# Reshaping a minibinder against a Bacillaceae Hsp20 protein

An arginine stood out on a strand of the target, an Hsp20/alpha crystallin family protein from Bacillaceae, where it met aromatic, acidic and basic side chains of a 78-residue minibinder. All structures and changes in binding described here were computed, not measured.

Target sequence: MDMEKVKMWLELTNKYQKDDFWRGLFNHGIPERMVHADDFPLYDIYKNDSAICLILEVPGLSRSDLSVALRQGDTLVVKGISRTLFPADMEVKRERFYGEFERLIPLPEPTETRFIQSTFQDGILQVTYPRQTAGTADRQEDNRIL

Starting binder: PTLEEKLLRLAELVMEQVPYLSTRTVFDIALFFGRLMIEEEPELGEGMSDEELKAEVRRVVAEVRGEYEAFEEPIPPN

Backbone model:
Amino acid sequence: MDMEKVKMWLELTNKYQKDDFWRGLFNHGIPERMVHADDFPLYDIYKNDSAICLILEVPGLSRSDLSVALRQGDTLVVKGISRTLFPADMEVKRERFYGEFERLIPLPEPTETRFIQSTFQDGILQVTYPRQTAGTADRQEDNRIL
Amino acid sequence: PTLEEKLLRLAELVMEQVPYLSTRTVFDIALFFGRLMIEEEPELGEGMSDEELKAEVRRVVAEVRGEYEAFEEPIPPN
């Protein structure tokens, strides 16, 4: 395999960074589990004039089950394991994600850990930080994002 | 160049081109292309089982990924 062909193939497929890209790889023999491993936790990102808020869904986990880190100020890294309650031979149908997960979430704007506030309730991790272009005190009196 | 050197460059290329993939996904892509390399040049994999290839890819991916993990700062619980 020529590395230039690999690079060209990856550049072309990365251009379309969507579920269709990874499904195309599966049609060429890459295991389907790859899609599931990179799709958990599900998350949304919200932004207003003062703050950025991420909402992550981690049903059945607690905050202590998660390893949450900031990589180089621009990437939220969320790791953990979602464990099934039952042996595999009892499974009839499975739609929930189980297993080790690692999700790398590019932040729309960089930050530092000292500015990050996180809250966890009912299987929802909320991560909030102020925007660099925002005022400070007045914006922090803004109601929490929600 | 050895299989190990090609696998190392492959893992670096995958992470460079598609930077937000999990370690497991990088491993899957690298293994897929590693198998294609051996298919094209069987001498690269001479005497190597598929399980040995998986182990080598896992080791290489972990090495490359570890360089990025050095720049992570934990976010503690409230």

The binder's first two helices lay against the target's N-terminal region, while its tail paired with the target strand carrying that arginine, Arg71. At each step, a script made swaps in the best binder so far, called the reference.

## Step 1

Swapping Arg9 to Met, Gln17 to Arg and Tyr68 to Trp gave a design that ranked worse than the start. Met9 lost target Met3, and Arg17 left target Leu10, Glu11 and Asn14 for target Gln17 as the binder shifted. Trp68 still lay against target Arg71, so the first helix seemed the likelier problem.

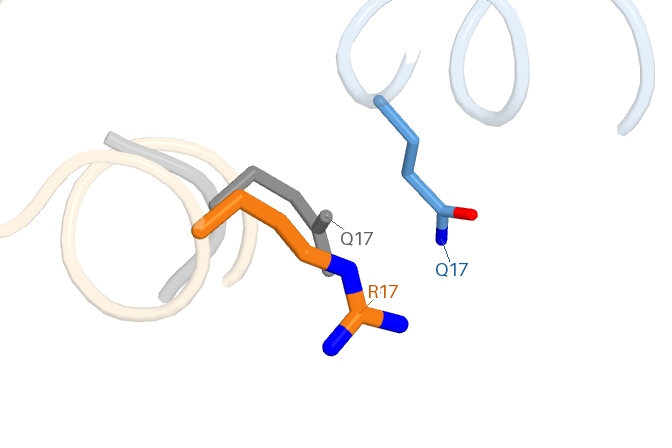
Binder Gln17 to Arg beside target Gln17, with the overlaid old side chain gray, the new one orange and the target blue. Each close-up shows one of several predicted models, with close polar atoms joined by dashes; the text counts only contacts that most of the models share.

## Step 2

Leu13 to Tyr, Tyr68 to Ile and Glu69 to Leu together underperformed in silico. Tyr13 kept target Lys7 and Leu10 but lost Val6, and uncharged Leu69 gave up the salt bridge to target Lys79. Either loss could have mattered, whereas Ile68 retained target Arg71.

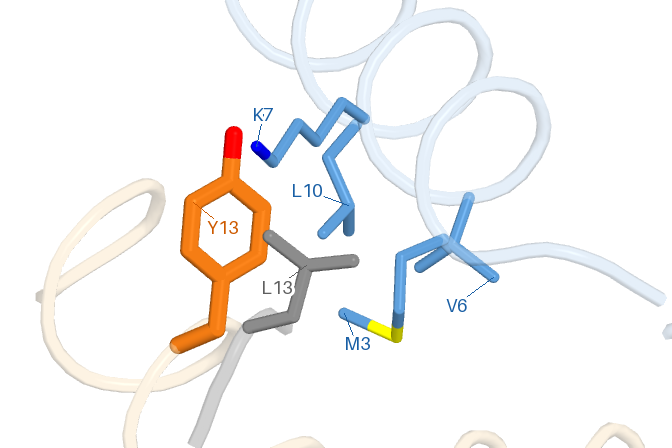
Leu13 to Tyr, with target Met3, Val6, Lys7 and Leu10.

## Step 3

With Ile75 to Met and Pro77 to Ile, the design was superior by the score and became the reference. Proline had touched only target Arg63; Ile77 also reached Leu66, Val68, Thr119, Phe120 and Leu125. Binder Asn78 gained backbone hydrogen bonds to target Ser118 and Phe120, while Met75 added target Leu70 but lost a hydrogen bond to Arg63. Covering this largely hydrophobic patch probably helped, though neither swap was tested alone.

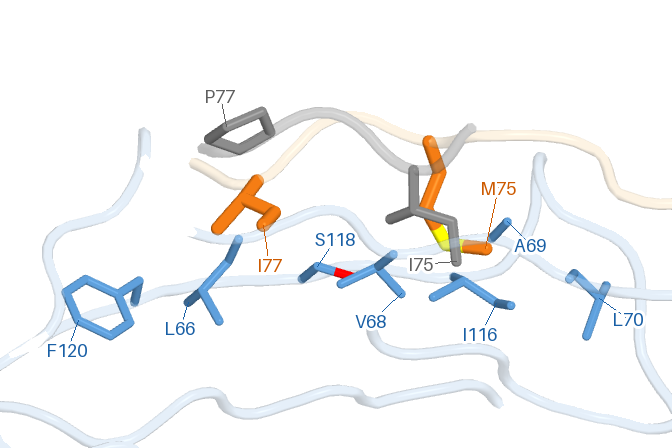
Ile75 to Met and Pro77 to Ile, with target Leu66, Val68, Leu70, Ile116 and Phe120.

## Step 4

Phe32 to His with Pro76 to Ser ranked far worse. Phe32 had only grazed target His28 and Gly29, and histidine found no lasting partner; position 76 brushed target Ser118 either way. These small local changes explained little, although binder Glu69 also lost its bridge to target Lys79.

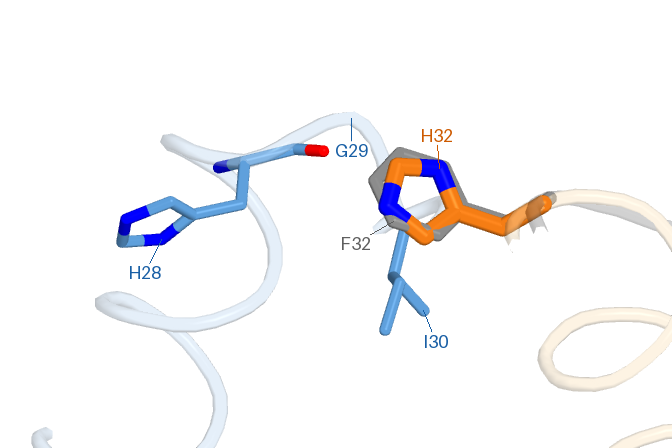
Phe32 to His, overlaid near target His28, Gly29 and Ile30.

## Step 5

The pairing of Lys6 to Glu and Leu44 to Glu was predicted to be severely damaging. Neither position had held the target before. Glu44 still did not, while Glu6 formed a salt bridge with target Lys5 in a different binding arrangement. The new charge pair apparently could not make up for that rearrangement.

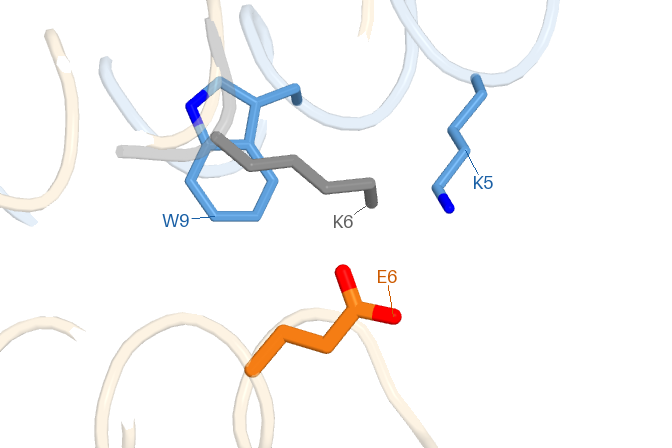
Lys6 to Glu, overlaid near target Lys5 and Trp9.

## Step 6

Arg9 to Leu and Pro19 to Asn left the design far inferior by the score. Neither residue had a persistent target contact in the reference, and the variant could not be placed reliably. Proline may have stiffened its loop, but the contacts offered no explanation.

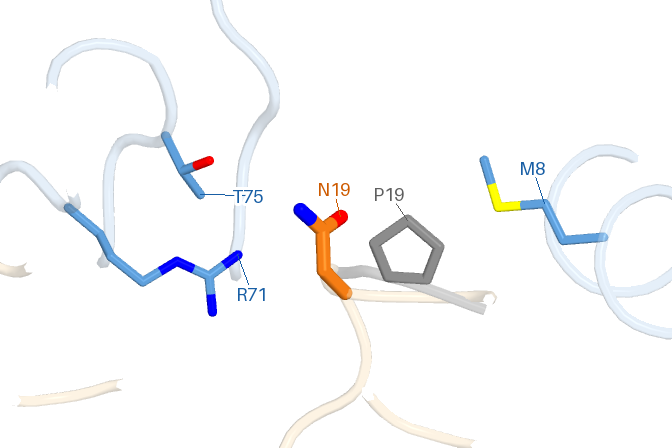
Pro19 to Asn, laid onto the reference pose near target Met8, Arg71 and Thr75.

## Step 7

A variant carrying Tyr20 to Gln, Leu36 to Ile and Met75 to Leu ranked worse. Gln20 kept target Pro106 but lost Thr75 and Leu104, suggesting that the broad aromatic ring covered this surface better. Leu75 traded target Leu70 for Thr113, and position 36 remained without a steady partner.

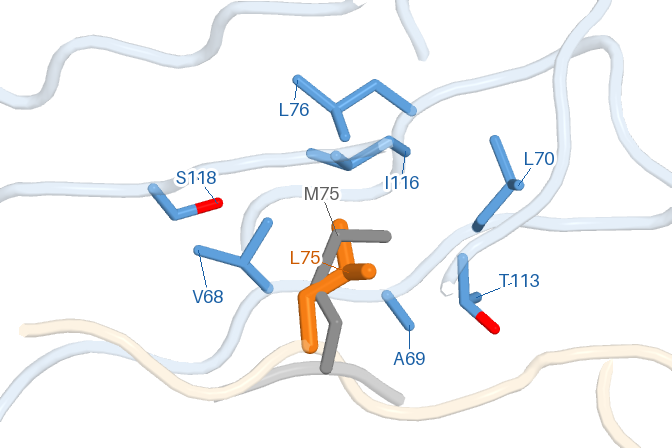
Met75 to Leu, with target Val68, Ala69, Leu70, Thr113 and Ile116.

## Step 8

Arg24 to His plus Glu73 to Tyr underperformed the reference in silico. His24 replaced a like-charge encounter with target Arg33 by a hydrogen bond. Tyr73 kept its backbone pairing with target Leu70 but lost the hydrogen bond and packing with Thr113, which perhaps outweighed that relief.

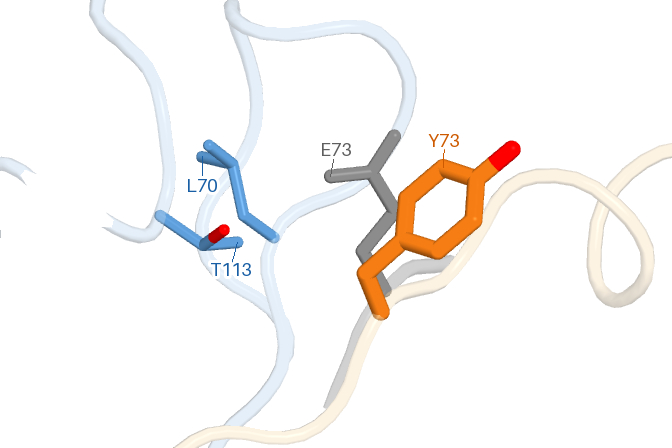
Glu73 to Tyr, with target Leu70 and Thr113.

## Step 9

Val18 to Arg, Arg65 to Lys and Met75 to Ile together outperformed the reference in silico, and all were carried forward. Where valine had lacked a steady contact, Arg18 hydrogen-bonded to target Thr13 and rested against Asn14. Lys65 stayed near target Arg71 but gained a salt bridge to Glu102, and the restored Ile75 added target Thr113. Any of these gains could have contributed.

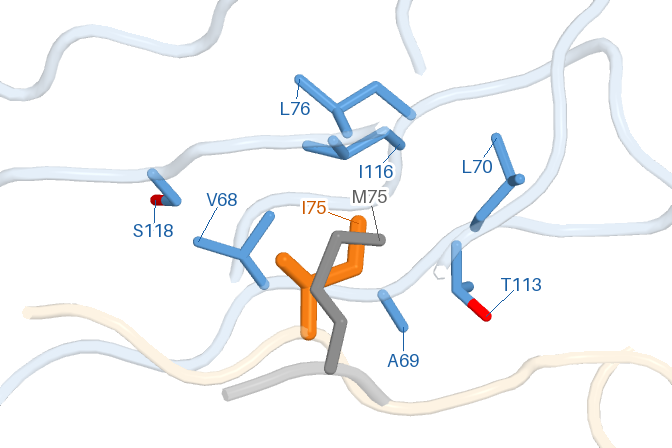
Met75 to Ile, with target Val68, Ala69, Leu70, Thr113 and Ile116.

## Step 10

After Glu72 to Arg, Pro74 to Met and Ile75 to Thr, the design ranked far worse. The tail slipped by two residues: Thr75 paired with target Leu70 instead of Val68, Met74 packed against target Arg71 and Val77, and Arg72 exchanged target Val77 for Gln72. Position 75 lost its hydrophobic contacts, a plausible cost.

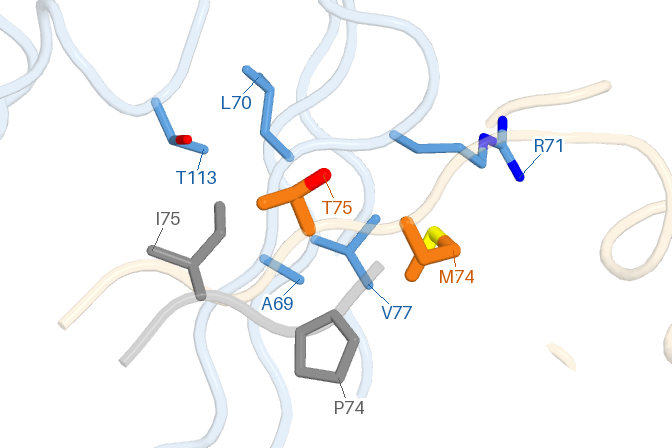
Ile75 to Thr and Pro74 to Met, overlaid near target Leu70, Arg71, Val77 and Thr113.

## Step 11

Tyr20 to Lys combined with Phe33 to Tyr was predicted to be damaging. Lys20 lost target Leu104, and Tyr33 left target Met1, Val6 and Trp9 for Leu25 as the binder moved. The added hydroxyl may have suited that nonpolar cluster poorly.

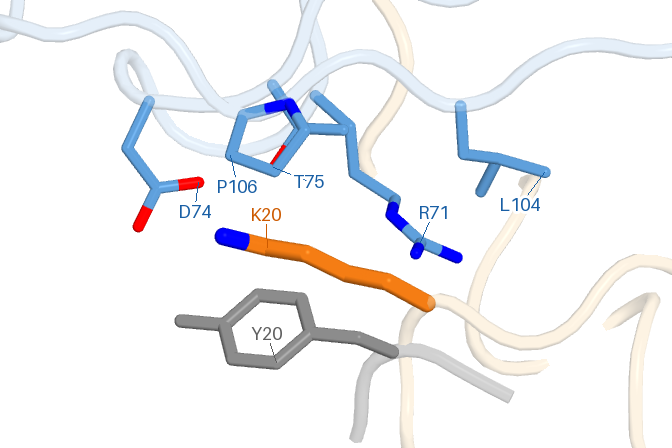
Tyr20 to Lys, with target Thr75, Leu104 and Pro106.

## Step 12

The combination of Leu13 to Asp, Tyr20 to Glu and Ile75 to Met was far inferior by the score. In a shifted pose, Asp13 lost target Val6, Lys7 and Leu10, and Glu20 merely skimmed target Leu104. Met75 kept isoleucine's partners, which pointed to the charges placed on hydrophobic surfaces as the likelier cause.

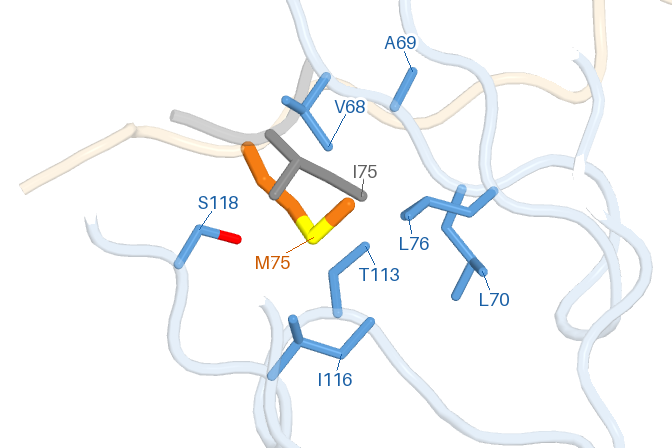
Ile75 to Met, with target Val68, Ala69, Leu70, Thr113 and Ile116.

## Step 13

Arg18 to Pro with Ile77 to Val underperformed heavily in silico. Pro18 lost target Thr13 and Asn14, while the shorter Val77 gained target Ser118 but no longer reached Leu66. The binder shifted and its Leu13 left the target's first helix, possibly because proline redirected the loop.

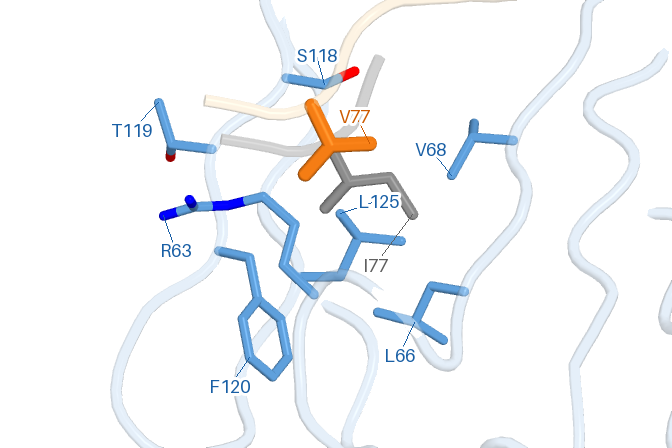
Ile77 to Val, with target Leu66, Val68, Ser118, Phe120 and Leu125.

## Step 14

Leu13 to Ile, Glu40 to Gln and Phe71 to Ala produced a design that ranked worse. The binder moved, taking Ile13 from target Val6, Lys7 and Leu10 to Trp22 and Phe26, and Gln40 lost the hydrogen bond to target Met1. Ala71 preserved the contacts with target Gln72, so the helix-bound branching at 13 or the missing charge at 40 seemed more suspect.

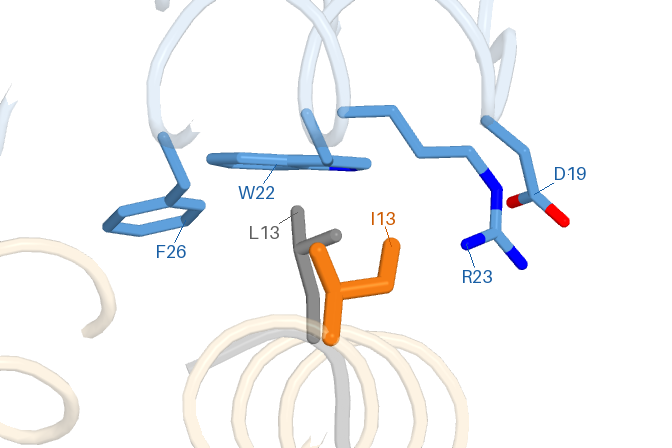
Leu13 to Ile, overlaid near target Asp19, Trp22, Arg23 and Phe26.

## Step 15

Swapping Leu10 to Trp and Glu69 to Asp was predicted to be highly damaging. Despite its bulk, Trp10 hardly met target Val6, against which leucine had packed. Asp69, presumably too short, lost the bridge to target Lys79 while staying near the like charge of Glu102.

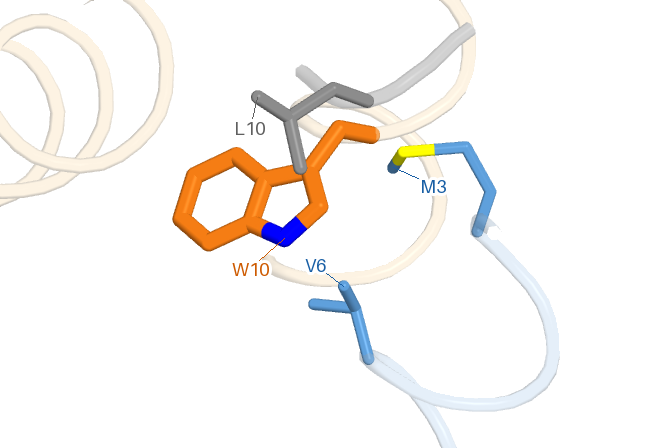
Binder Leu10 to Trp, with target Met3 and Val6.

## Step 16

With Gln17 to Trp and Phe71 to Leu, the variant ranked far worse. Trp17 lost glutamine's contacts with target Lys7 and Leu10, and binder Leu13 came off the same helix as the pose changed. Leu71 still held target Gln72, suggesting that bulk at position 17 was the greater difficulty.

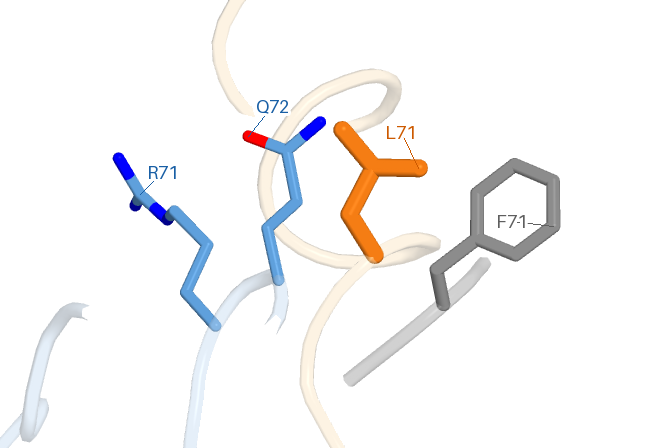
Phe71 to Leu, with target Arg71 and Gln72.

## Step 17

Phe33 to Pro alongside Phe71 to His was far inferior by the score. Phe33 had packed against target Met1, Val6 and Trp9, and Phe71 against target Gln72, but no dependable arrangement emerged for the variant. Proline removed the ring and probably disrupted the binder's second helix, though its effect was not isolated.

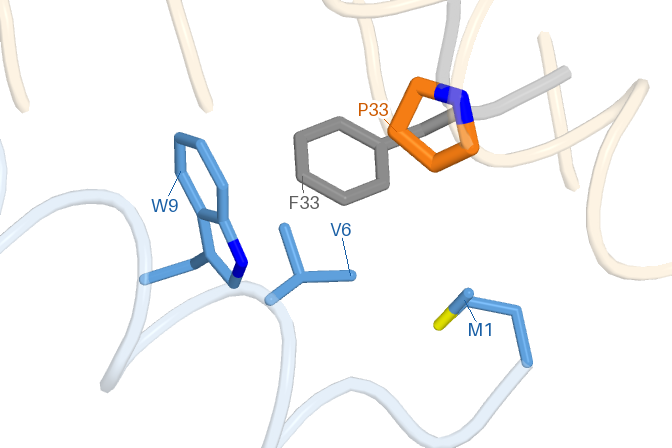
Phe33 to Pro, laid onto the reference pose near target Met1, Val6 and Trp9.

## The final design and what the target favored

The best design came from step 9 and ranked far better than the start, with a confidently predicted interface. It carried Val18 to Arg, Arg65 to Lys and Pro77 to Ile, position 75 having returned to isoleucine.

Final binder: PTLEEKLLRLAELVMEQRPYLSTRTVFDIALFFGRLMIEEEPELGEGMSDEELKAEVRRVVAEVKGEYEAFEEPIPIN

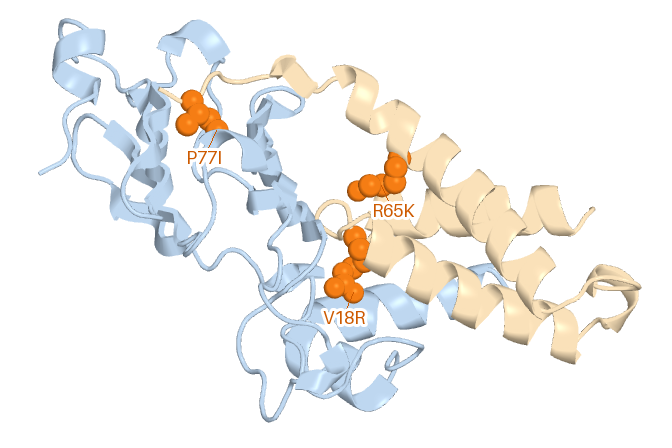
The final complex, with the target pale blue, the binder pale orange and side chains that differ from the start as orange spheres.

Because swaps always came in groups, preferences at single positions remained inferences. The predictions favored a tail whose backbone paired with target Val68, Leu70, Gln72, Ser118 and Phe120, anchored by hydrophobic side chains at binder positions 75 and 77, both isoleucine in the best design. On the target's N-terminal region, they favored nonpolar binder residues Leu10, Leu13 and Phe33, flanked by Gln17 and Glu40. An aromatic ring at binder position 20 covered target Leu104 and Pro106.

The favored polar side chains were long enough to reach a partner: binder Arg18 to target Thr13, Lys65 to target Glu102, Glu69 to target Lys79 and Glu73 to target Thr113. The predictions disfavored designs with charge at binder positions 13 or 20, bulky replacements at 10 or 17, proline at 18 or 33, or a small polar residue at 75. Every variant that displaced the binder or slid its tail ranked worse, even when it made new contacts.